Designing a minibinder against a bacterial DUF1877 protein

The target is a bacterial protein of the DUF1877 family, or possibly one domain of it. Its site combines strand and loop residues with a neighboring helix, and is rich in glutamates.

Target sequence: MGVILVICDIDCDPENLEPYKTVELGSYEYLNCYFSTISTLLEDGKLGSRFPILLESLDAKTKIEPEAAEELLSELTVITEELKKYPPSSIDCGNIDTEESNWMLEAPFDTSVDNLYDYFLNMEENNLTQTFYELAAEAAEENMSLLYIFE

Starting binder, 90 residues: MITEKEMEGYSKKEKKLARRINRFKYRTAYLNEMFVYRYEKLEKKAEKAKGDSEKQEKVFRRMAKLVIDYEEKIAKLEEKLLDFLKDYLQ

Predicted structure:
């Protein structure tokens, strides 16, 4: 159904999760589009080759420990700078037909912008890349982990 | 929601408004669906914890946090829409 990014204690129990902070990212399909676009444009189609913390650690069972946060923040800084150089037309969602029916109206894109960094919004209408950055920075500051919840 | 076909003939400004409202409706519907799903799961956990007051209280606290979190996120989306509408009507 959808994906939540969560800050939780290092030893948090997924069955009794008491999150420090949560953000609604979006559908599996939407996030796949975001990651596919990054990998295609910035990794020459080799998933995780430049941004392993962000892209290989997003498996539903992988928790990002605070020790990895500095590296993740570095990855997100590069992604931010490079996505700003591409127009929204550069989006590459893989096999998803982004123009079929009203898919664009149902996706959380910001269609009023001219670059891919600003184009991707989460379900709380905040910048998606910046959301990852802010949560990673906050988790590191609090000595906590980042966790994906897939529902 | 107003479809792209229904927007044919709209001015650029009218299309911008229609799309903004569509995105608001989509996001609020998404958040509501996720909230209902999670709330119903917690209701089932509370029923299974019947007779164990410590476990039941823990579940009720999680339900309360879920409601607060949901309402705050909806309120933020509404605030952003209102800001857009005020600018649009200028």
């Amino acid at each position: 159904m959808g994906v939540i990014l969560v800050i939780c204690d290092i030893d948090c129990d997924p069955e009794n999760l008491e999150p420090y902070k949560t953000v609604e990212l979006g559908s599996y399909e939407y996030l796949n589009c975001y990651f596919s676009t990054i990998s295609t444009l910035l990794e020459d189609g080799k998933l995780g080759s430049r941004f392993p913390i962000l892209l290989e650690s997003l498996d539903a069972k992988t928790k990002i420990e605070p020790e990895a946060a500095e590296e993740l923040l570095s990855e997100l800084t590069v992604i931010t700078e490079e996505l700003k150089k591409y127009p929204p037309s550069s989006i590459d969602c893989g096999n998803i037909d982004t123009e079929e029916s009203n898919w664009m109206l149902e996706a959380p894109f910001d269609t009023s912008v001219d670059n891919l960094y600003d184009y991707f919004l989460n379900m709380e209408e905040n910048n998606l890349t910046q959301t990852f950055y802010e949560l990673a920075a906050e988790a590191a500051e609090e000595n906590m982990s980042l966790l994906y919840i897939f529902e | 929601m107003i479809t792209e076909k229904e927007m044919e003939g709209y001015s650029k400004k009218e299309k911008k408004l229609a799309r903004r409202i569509n995105r608001f409706k989509y996001r609020t519907a998404y958040l509501n669906e996720m909230f209902v799903y999670r709330y119903e799961k917690l209701e089932k956990k509370a029923e299974k914890a019947k007779g164990d007051s410590e476990k039941q209280e823990k579940v009720f606290r999680r339900m309360a946090k879920l409601v607060i979190d949901y309402e705050e996120k909806i309120a933020k989306l509404e605030e952003k829409l209102l800001d857009f509408l005020k600018d649009y009507l200028q």

All structures and outcomes here are computational predictions, untested by experiment. Each variant is compared with the reference, the best design so far. Swaps are always in the binder, and target residues are identified as such. At the start, binder helix 1 runs from target E106 and M123 across to target E24 and E151, while helix 2 meets target T22 and E124 to N126.

Q: What happens with Y26->F in helix 1 and D87->E in helix 2?

A: The variant ranks far lower. Y26 rests against target E106, A107 and M123, while D87 has no stable contact. Losing the tyrosine hydroxyl may matter, but the variant has no reliable pose to show why.

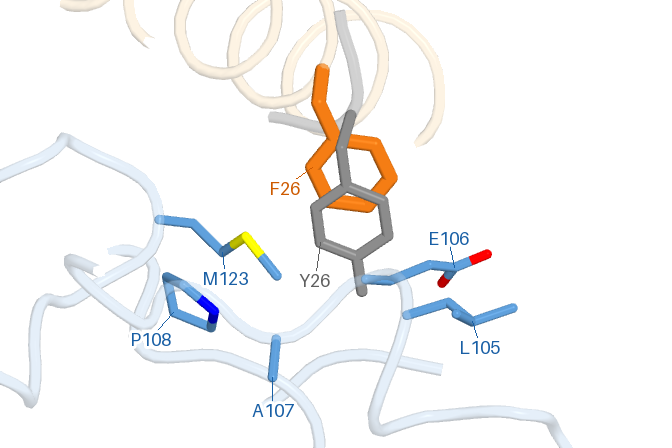
Binder Y26->F near target E106, A107 and M123, with the old side chain gray, the new one orange and target residues blue. These views use one predicted model apiece and draw its polar contacts as dashes; the description keeps to bonds found in a majority of the models.

Q: What about M1->S and T3->Y in the opening loop?

A: These swaps are predicted to be deleterious. Binder M1 lies against target E106, whereas the shorter serine only grazes target N102 and L105. Position 3 makes no lasting contact either way, so the lost reach of methionine is a plausible cause.

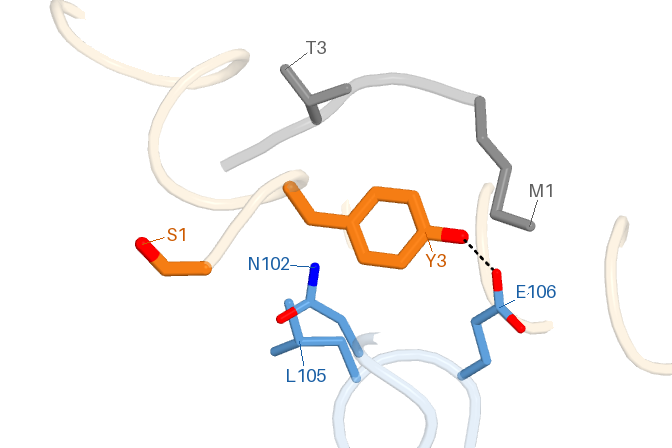
M1->S and T3->Y near target N102, L105 and E106, with the old binder laid onto the new pose.

Q: How do Y30->Q in helix 1 and L77->I in helix 2 fare?

A: They are predicted to impair binding severely. Y30 hydrogen-bonds to the backbone of target G26 and touches target M123, and L77 leans on target E124. The variant cannot be placed with confidence, leaving the responsible swap unknown.

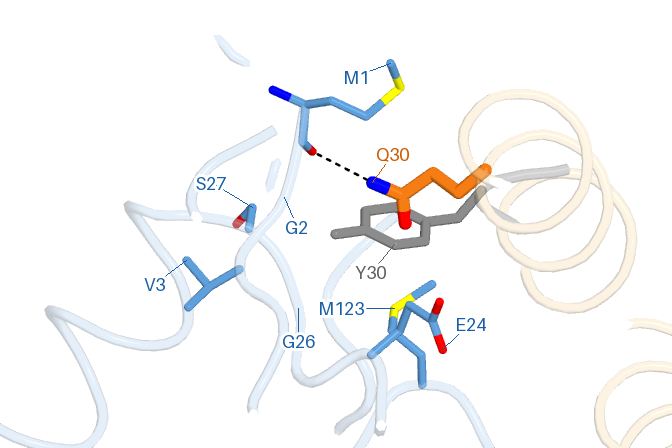
Y30->Q near target E24, G26 and M123.

Q: What follows from R27->A in helix 1 and K58->R in helix 2?

A: The variant ranks higher and becomes the reference. Alanine gives up the arginine's contact with target P108 and its hydrogen bond to the backbone of target N122. Binder R23 now reaches target P108 and L121 and forms a salt bridge with target D110, perhaps using the vacated room. Position 58 has no steady partner before or after.

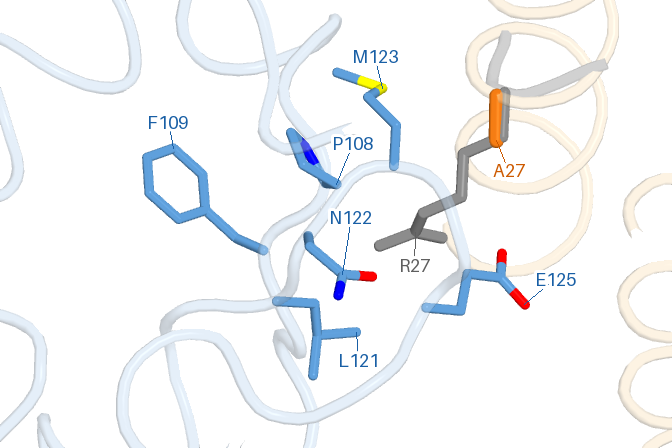
R27->A near target P108, N122, M123 and E125.

Q: And R23->I with Y26->W, both in helix 1?

A: This pair is predicted to be strongly deleterious. Isoleucine touches target E125 but cannot keep the arginine's salt bridges to target D110 and E125. Tryptophan still meets target E106, yet loses the hydrogen bond to its backbone and the packing against target A107 and M123. Either loss could contribute.

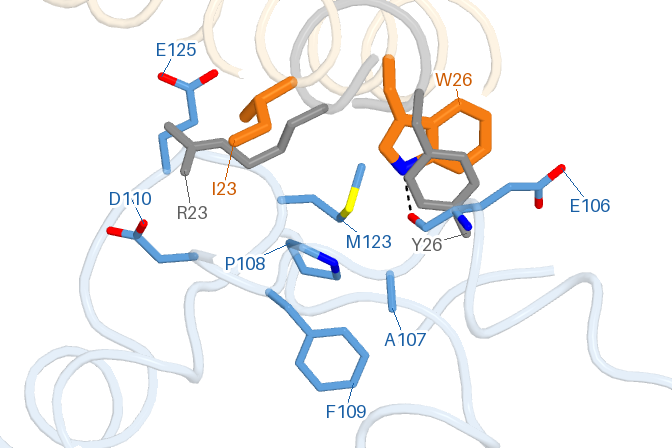
Y26->W and R23->I near target E106, D110, M123 and E125.

Q: What does Y26->F do alongside K45->F in helix 1?

A: The variant ranks lower. F26 sits against target L105 and E106, without the tyrosine's bond to the E106 backbone or its contacts with target A107 and M123. K45 only brushes target E15, and F45 finds no partner. The missing hydroxyl seems the likelier cause.

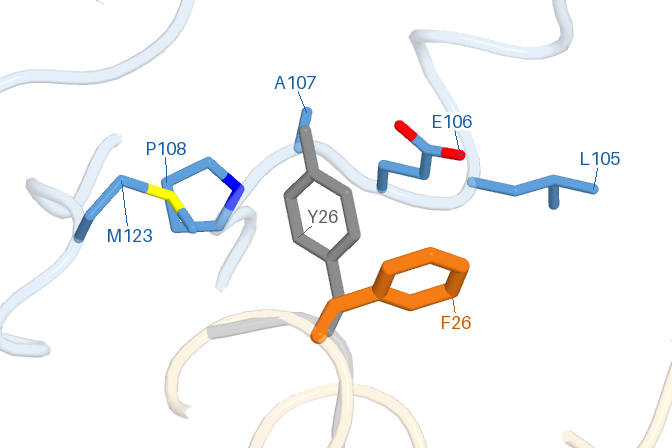
Y26->F near target L105, E106, A107 and M123.

Q: Where do R23->W in helix 1 and K80->H in helix 2 lead?

A: They lead to a much lower rank. R23 pairs with target D110 and E125, and K80 hydrogen-bonds to target N126 and the backbone of target E124 and E125. No dependable pose emerges, but rings are probably poor substitutes for long, positive side chains at this acidic patch.

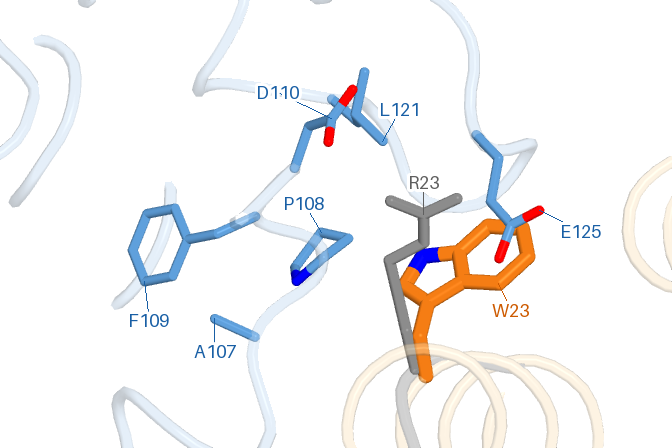
R23->W near target P108, D110 and E125, with the variant laid onto the earlier design's pose.

Q: What is the effect of R38->H in helix 1 with L77->R in helix 2?

A: Predicted binding is greatly impaired. R38 forms salt bridges with target E24 and E151, which a shorter, mostly neutral histidine is unlikely to keep. L77 lies against target E124 and E125. Arginine might seem suited to those acids, but the variant's placement is too uncertain to judge either swap.

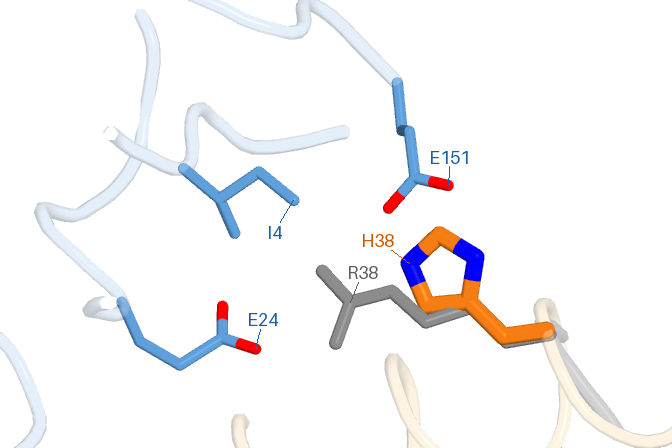
R38->H near target I4, E24 and E151, with the variant laid onto the earlier design's pose.

Q: How about Y30->E and R38->I, both in helix 1?

A: Together they are predicted to be beneficial, and both enter the reference. The binder shifts. I38 trades the arginine's salt bridges for nonpolar packing against target I4 and P19, so charge at this position is not essential. E30 hydrogen-bonds to the backbone of target G2 rather than G26 and stays against target M123. These gains apparently outweigh its nearness to the like-charged target E24 and the loss of binder R23's salt bridge to target D110.

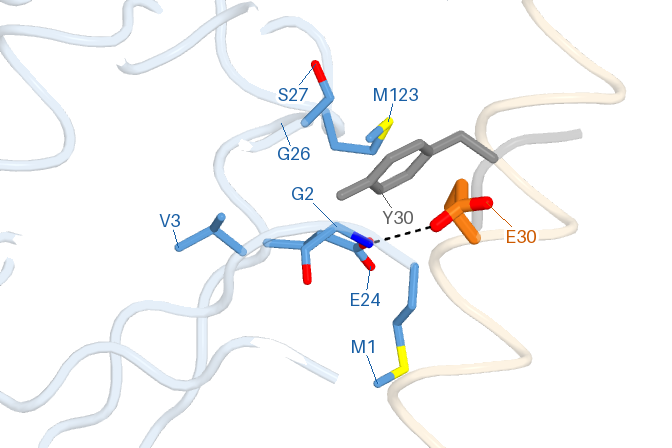
Y30->E near target G2, E24, G26 and M123.

Q: What comes of T3->S in the opening loop, with A27->H and E33->K in helix 1?

A: The swaps are predicted to improve binding, and all are carried forward. H27 keeps the alanine's contact with target M123 and adds packing and a hydrogen bond to target E125. Position 33 touches target M1 either way, though lysine may suit the acidic surroundings better. Position 3 stays off the interface. Histidine offers the most visible explanation, but is not tested alone.

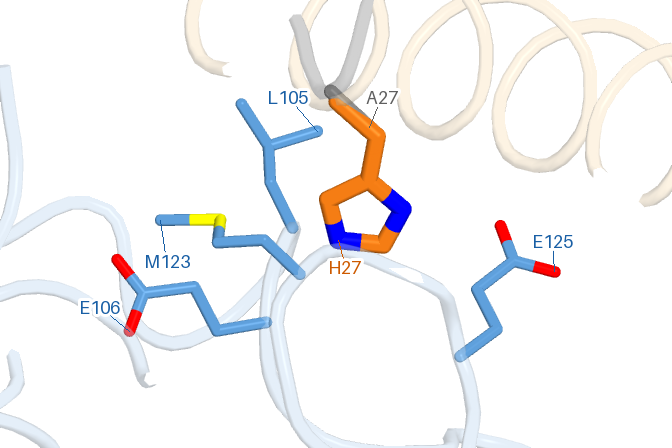
A27->H near target M123 and E125.

Q: What if E30->N and K33->F in helix 1 join K65->A in helix 2?

A: The variant ranks far below the reference. E30 and K65 hydrogen-bond to the backbone of target G2 and Y20, respectively, and K33 touches target M1. Asparagine may fall short, and alanine has no side-chain donor, but without a credible pose this remains inference.

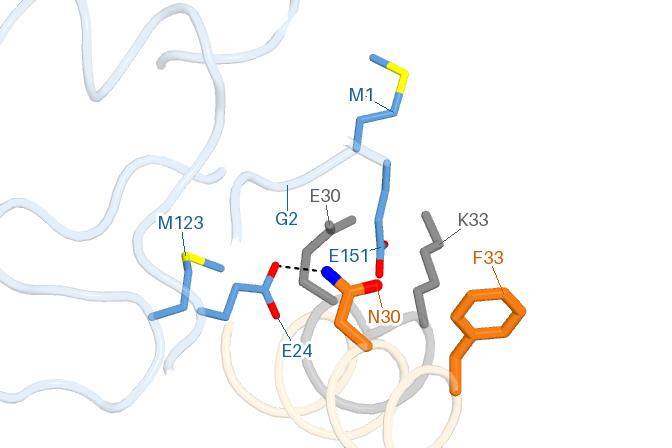
E30->N and K33->F near target M1, G2 and E24.

Q: How does Y26->F fare with M34->K in helix 1?

A: The pair is predicted to be highly deleterious. In this reference Y26 hydrogen-bonds to target N102 and E106, which phenylalanine's side chain cannot do. M34 lies against target I4 and E24, where lysine would bring charge near a nonpolar residue. The pose is unresolved, so either could be responsible.

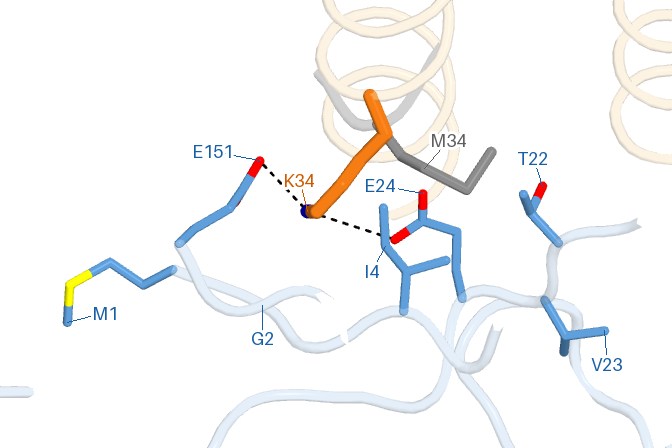
M34->K near target I4, T22 and E24.

Q: What about K33->E in helix 1 and L66->E in helix 2?

A: The rank drops sharply. K33 touches target M1, whereas E33 sits near the negative charge of target E151. Position 66 loses its faint contact with target T22, and binder K45, R58 and R62 lose polar links to target N16 and E18. Added negative charge plausibly unsettles this end of the interface.

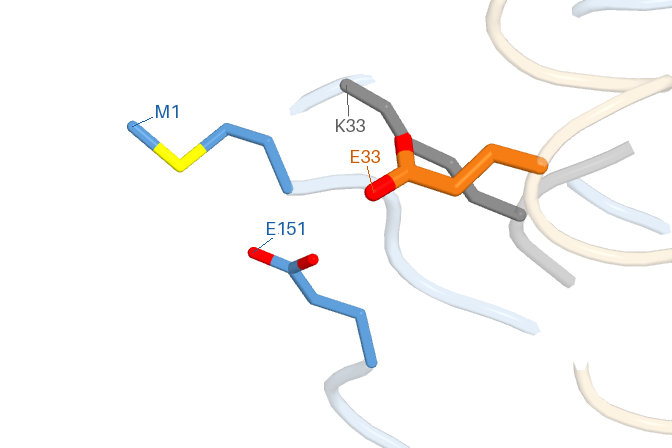
K33->E near target M1 and E151.

Q: What happens when Y26->F accompanies H27->F in helix 1?

A: A large impairment of binding is predicted. Both positions remain aromatic but give up the polar groups that bond to target N102 and E106 (from Y26) and target E125 (from H27). No trustworthy pose results, which suggests that ring packing alone is insufficient here.

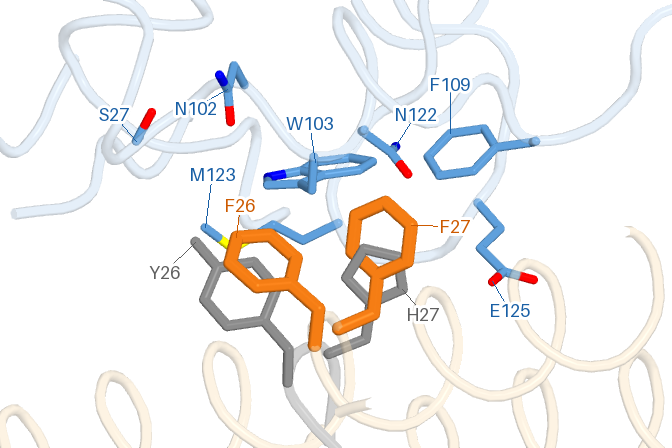
H27->F and Y26->F near target N102, M123 and E125.

Q: And Y26->R and K33->F in helix 1, with L77->R in helix 2?

A: This variant ranks much lower. Arginine can donate hydrogen bonds, but lacks the ring that Y26 sets against target L105 and M123. The other swaps alter side chains touching target M1, E124 and E125. With no well-defined pose, their effects cannot be separated.

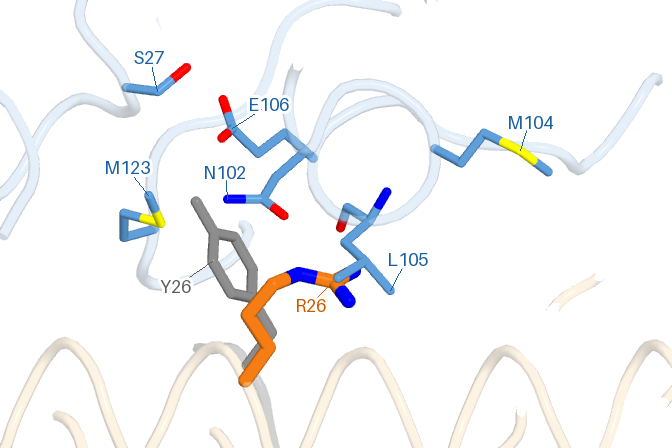
Y26->R near target N102, L105, E106 and M123, with the variant laid onto the earlier design's pose.

Q: What do Y26->L and M34->F do in helix 1?

A: They are predicted to be very deleterious. L26 holds none of the tyrosine's contacts, and binder M1 leaves target L105. F34 keeps target I4 and exchanges target E24 for T22. New contacts elsewhere, including a salt bridge from binder R62 to target D9, apparently fail to compensate.

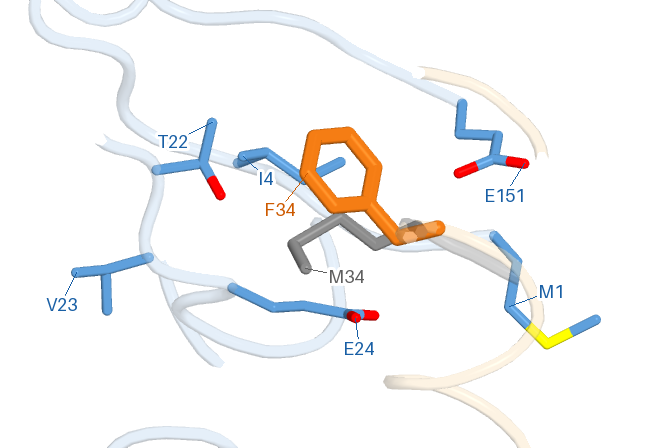
M34->F near target I4, T22 and E24.

Q: How do R58->H, L77->N and K80->N in helix 2 compare?

A: They rank far lower, and the binder shifts. H58 loses the salt bridge to target E18, and N77 loses the leucine's hold on target E124 and E125. N80 still touches target E125 but drops the lysine's hydrogen bonds. Reach and positive charge at 58 and 80, and nonpolar bulk at 77, may all matter.

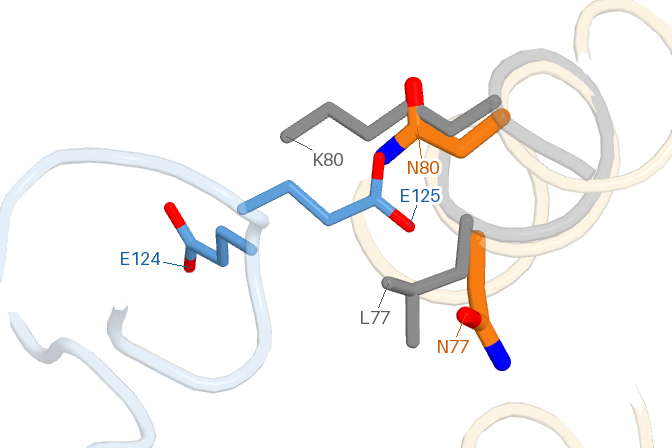
K80->N and L77->N near target E124 and E125, with the old binder laid onto the new pose.

Q: What results from L31->F and L42->I in helix 1?

A: The predicted effect is strongly deleterious. L31 rests on target E124, and L42 on target E18 and P19. Both replacements stay hydrophobic, so shape may be the issue, but no convincing pose is available to explain the result.

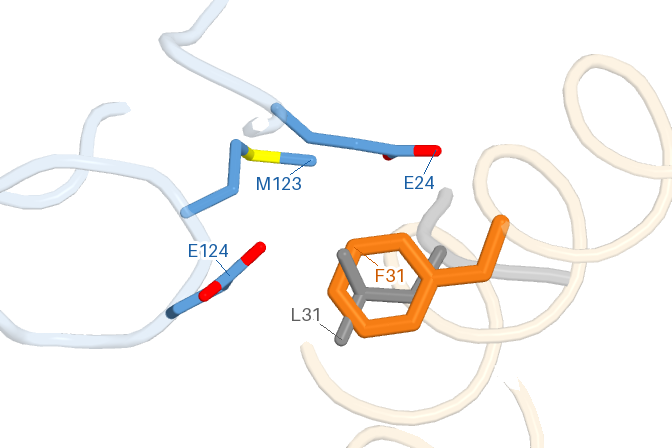
L31->F near target E24, M123 and E124.

The best design overall carries T3->S, R27->H (by way of alanine), Y30->E, E33->K, R38->I and K58->R. It ranks far higher than the start, and its predicted interface is confident.

Final sequence: MISEKEMEGYSKKEKKLARRINRFKYHTAELNKMFVYIYEKLEKKAEKAKGDSEKQERVFRRMAKLVIDYEEKIAKLEEKLLDFLKDYLQ

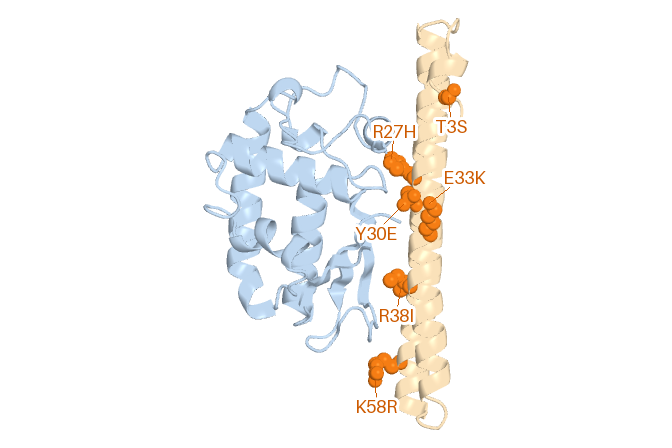
The final complex, with the target pale blue, the binder pale orange and side chains that differ from the start as orange spheres.

What does this target want from a binder? Since swaps come in groups, each preference is an inference. In helix 1, the predictions favor polar rings: tyrosine at 26 for target N102, L105, E106 and M123, and histidine at 27 for target E125. They favor glutamate at 30, reaching the backbone of target G2, together with isoleucine at 38, against target I4 and P19. Methionine at 34 and leucines at 31, 42 and 77 supply further packing.

Around these, the predictions favor long, positive side chains: R20, K73 and K80 for target E124 to N126, and K45, R58, R62 and K65 for target N16 to Y20. They disfavor the combinations that replace Y26, shorten or neutralize these basic residues, add acids at 33 and 66, or reshape the packing leucines.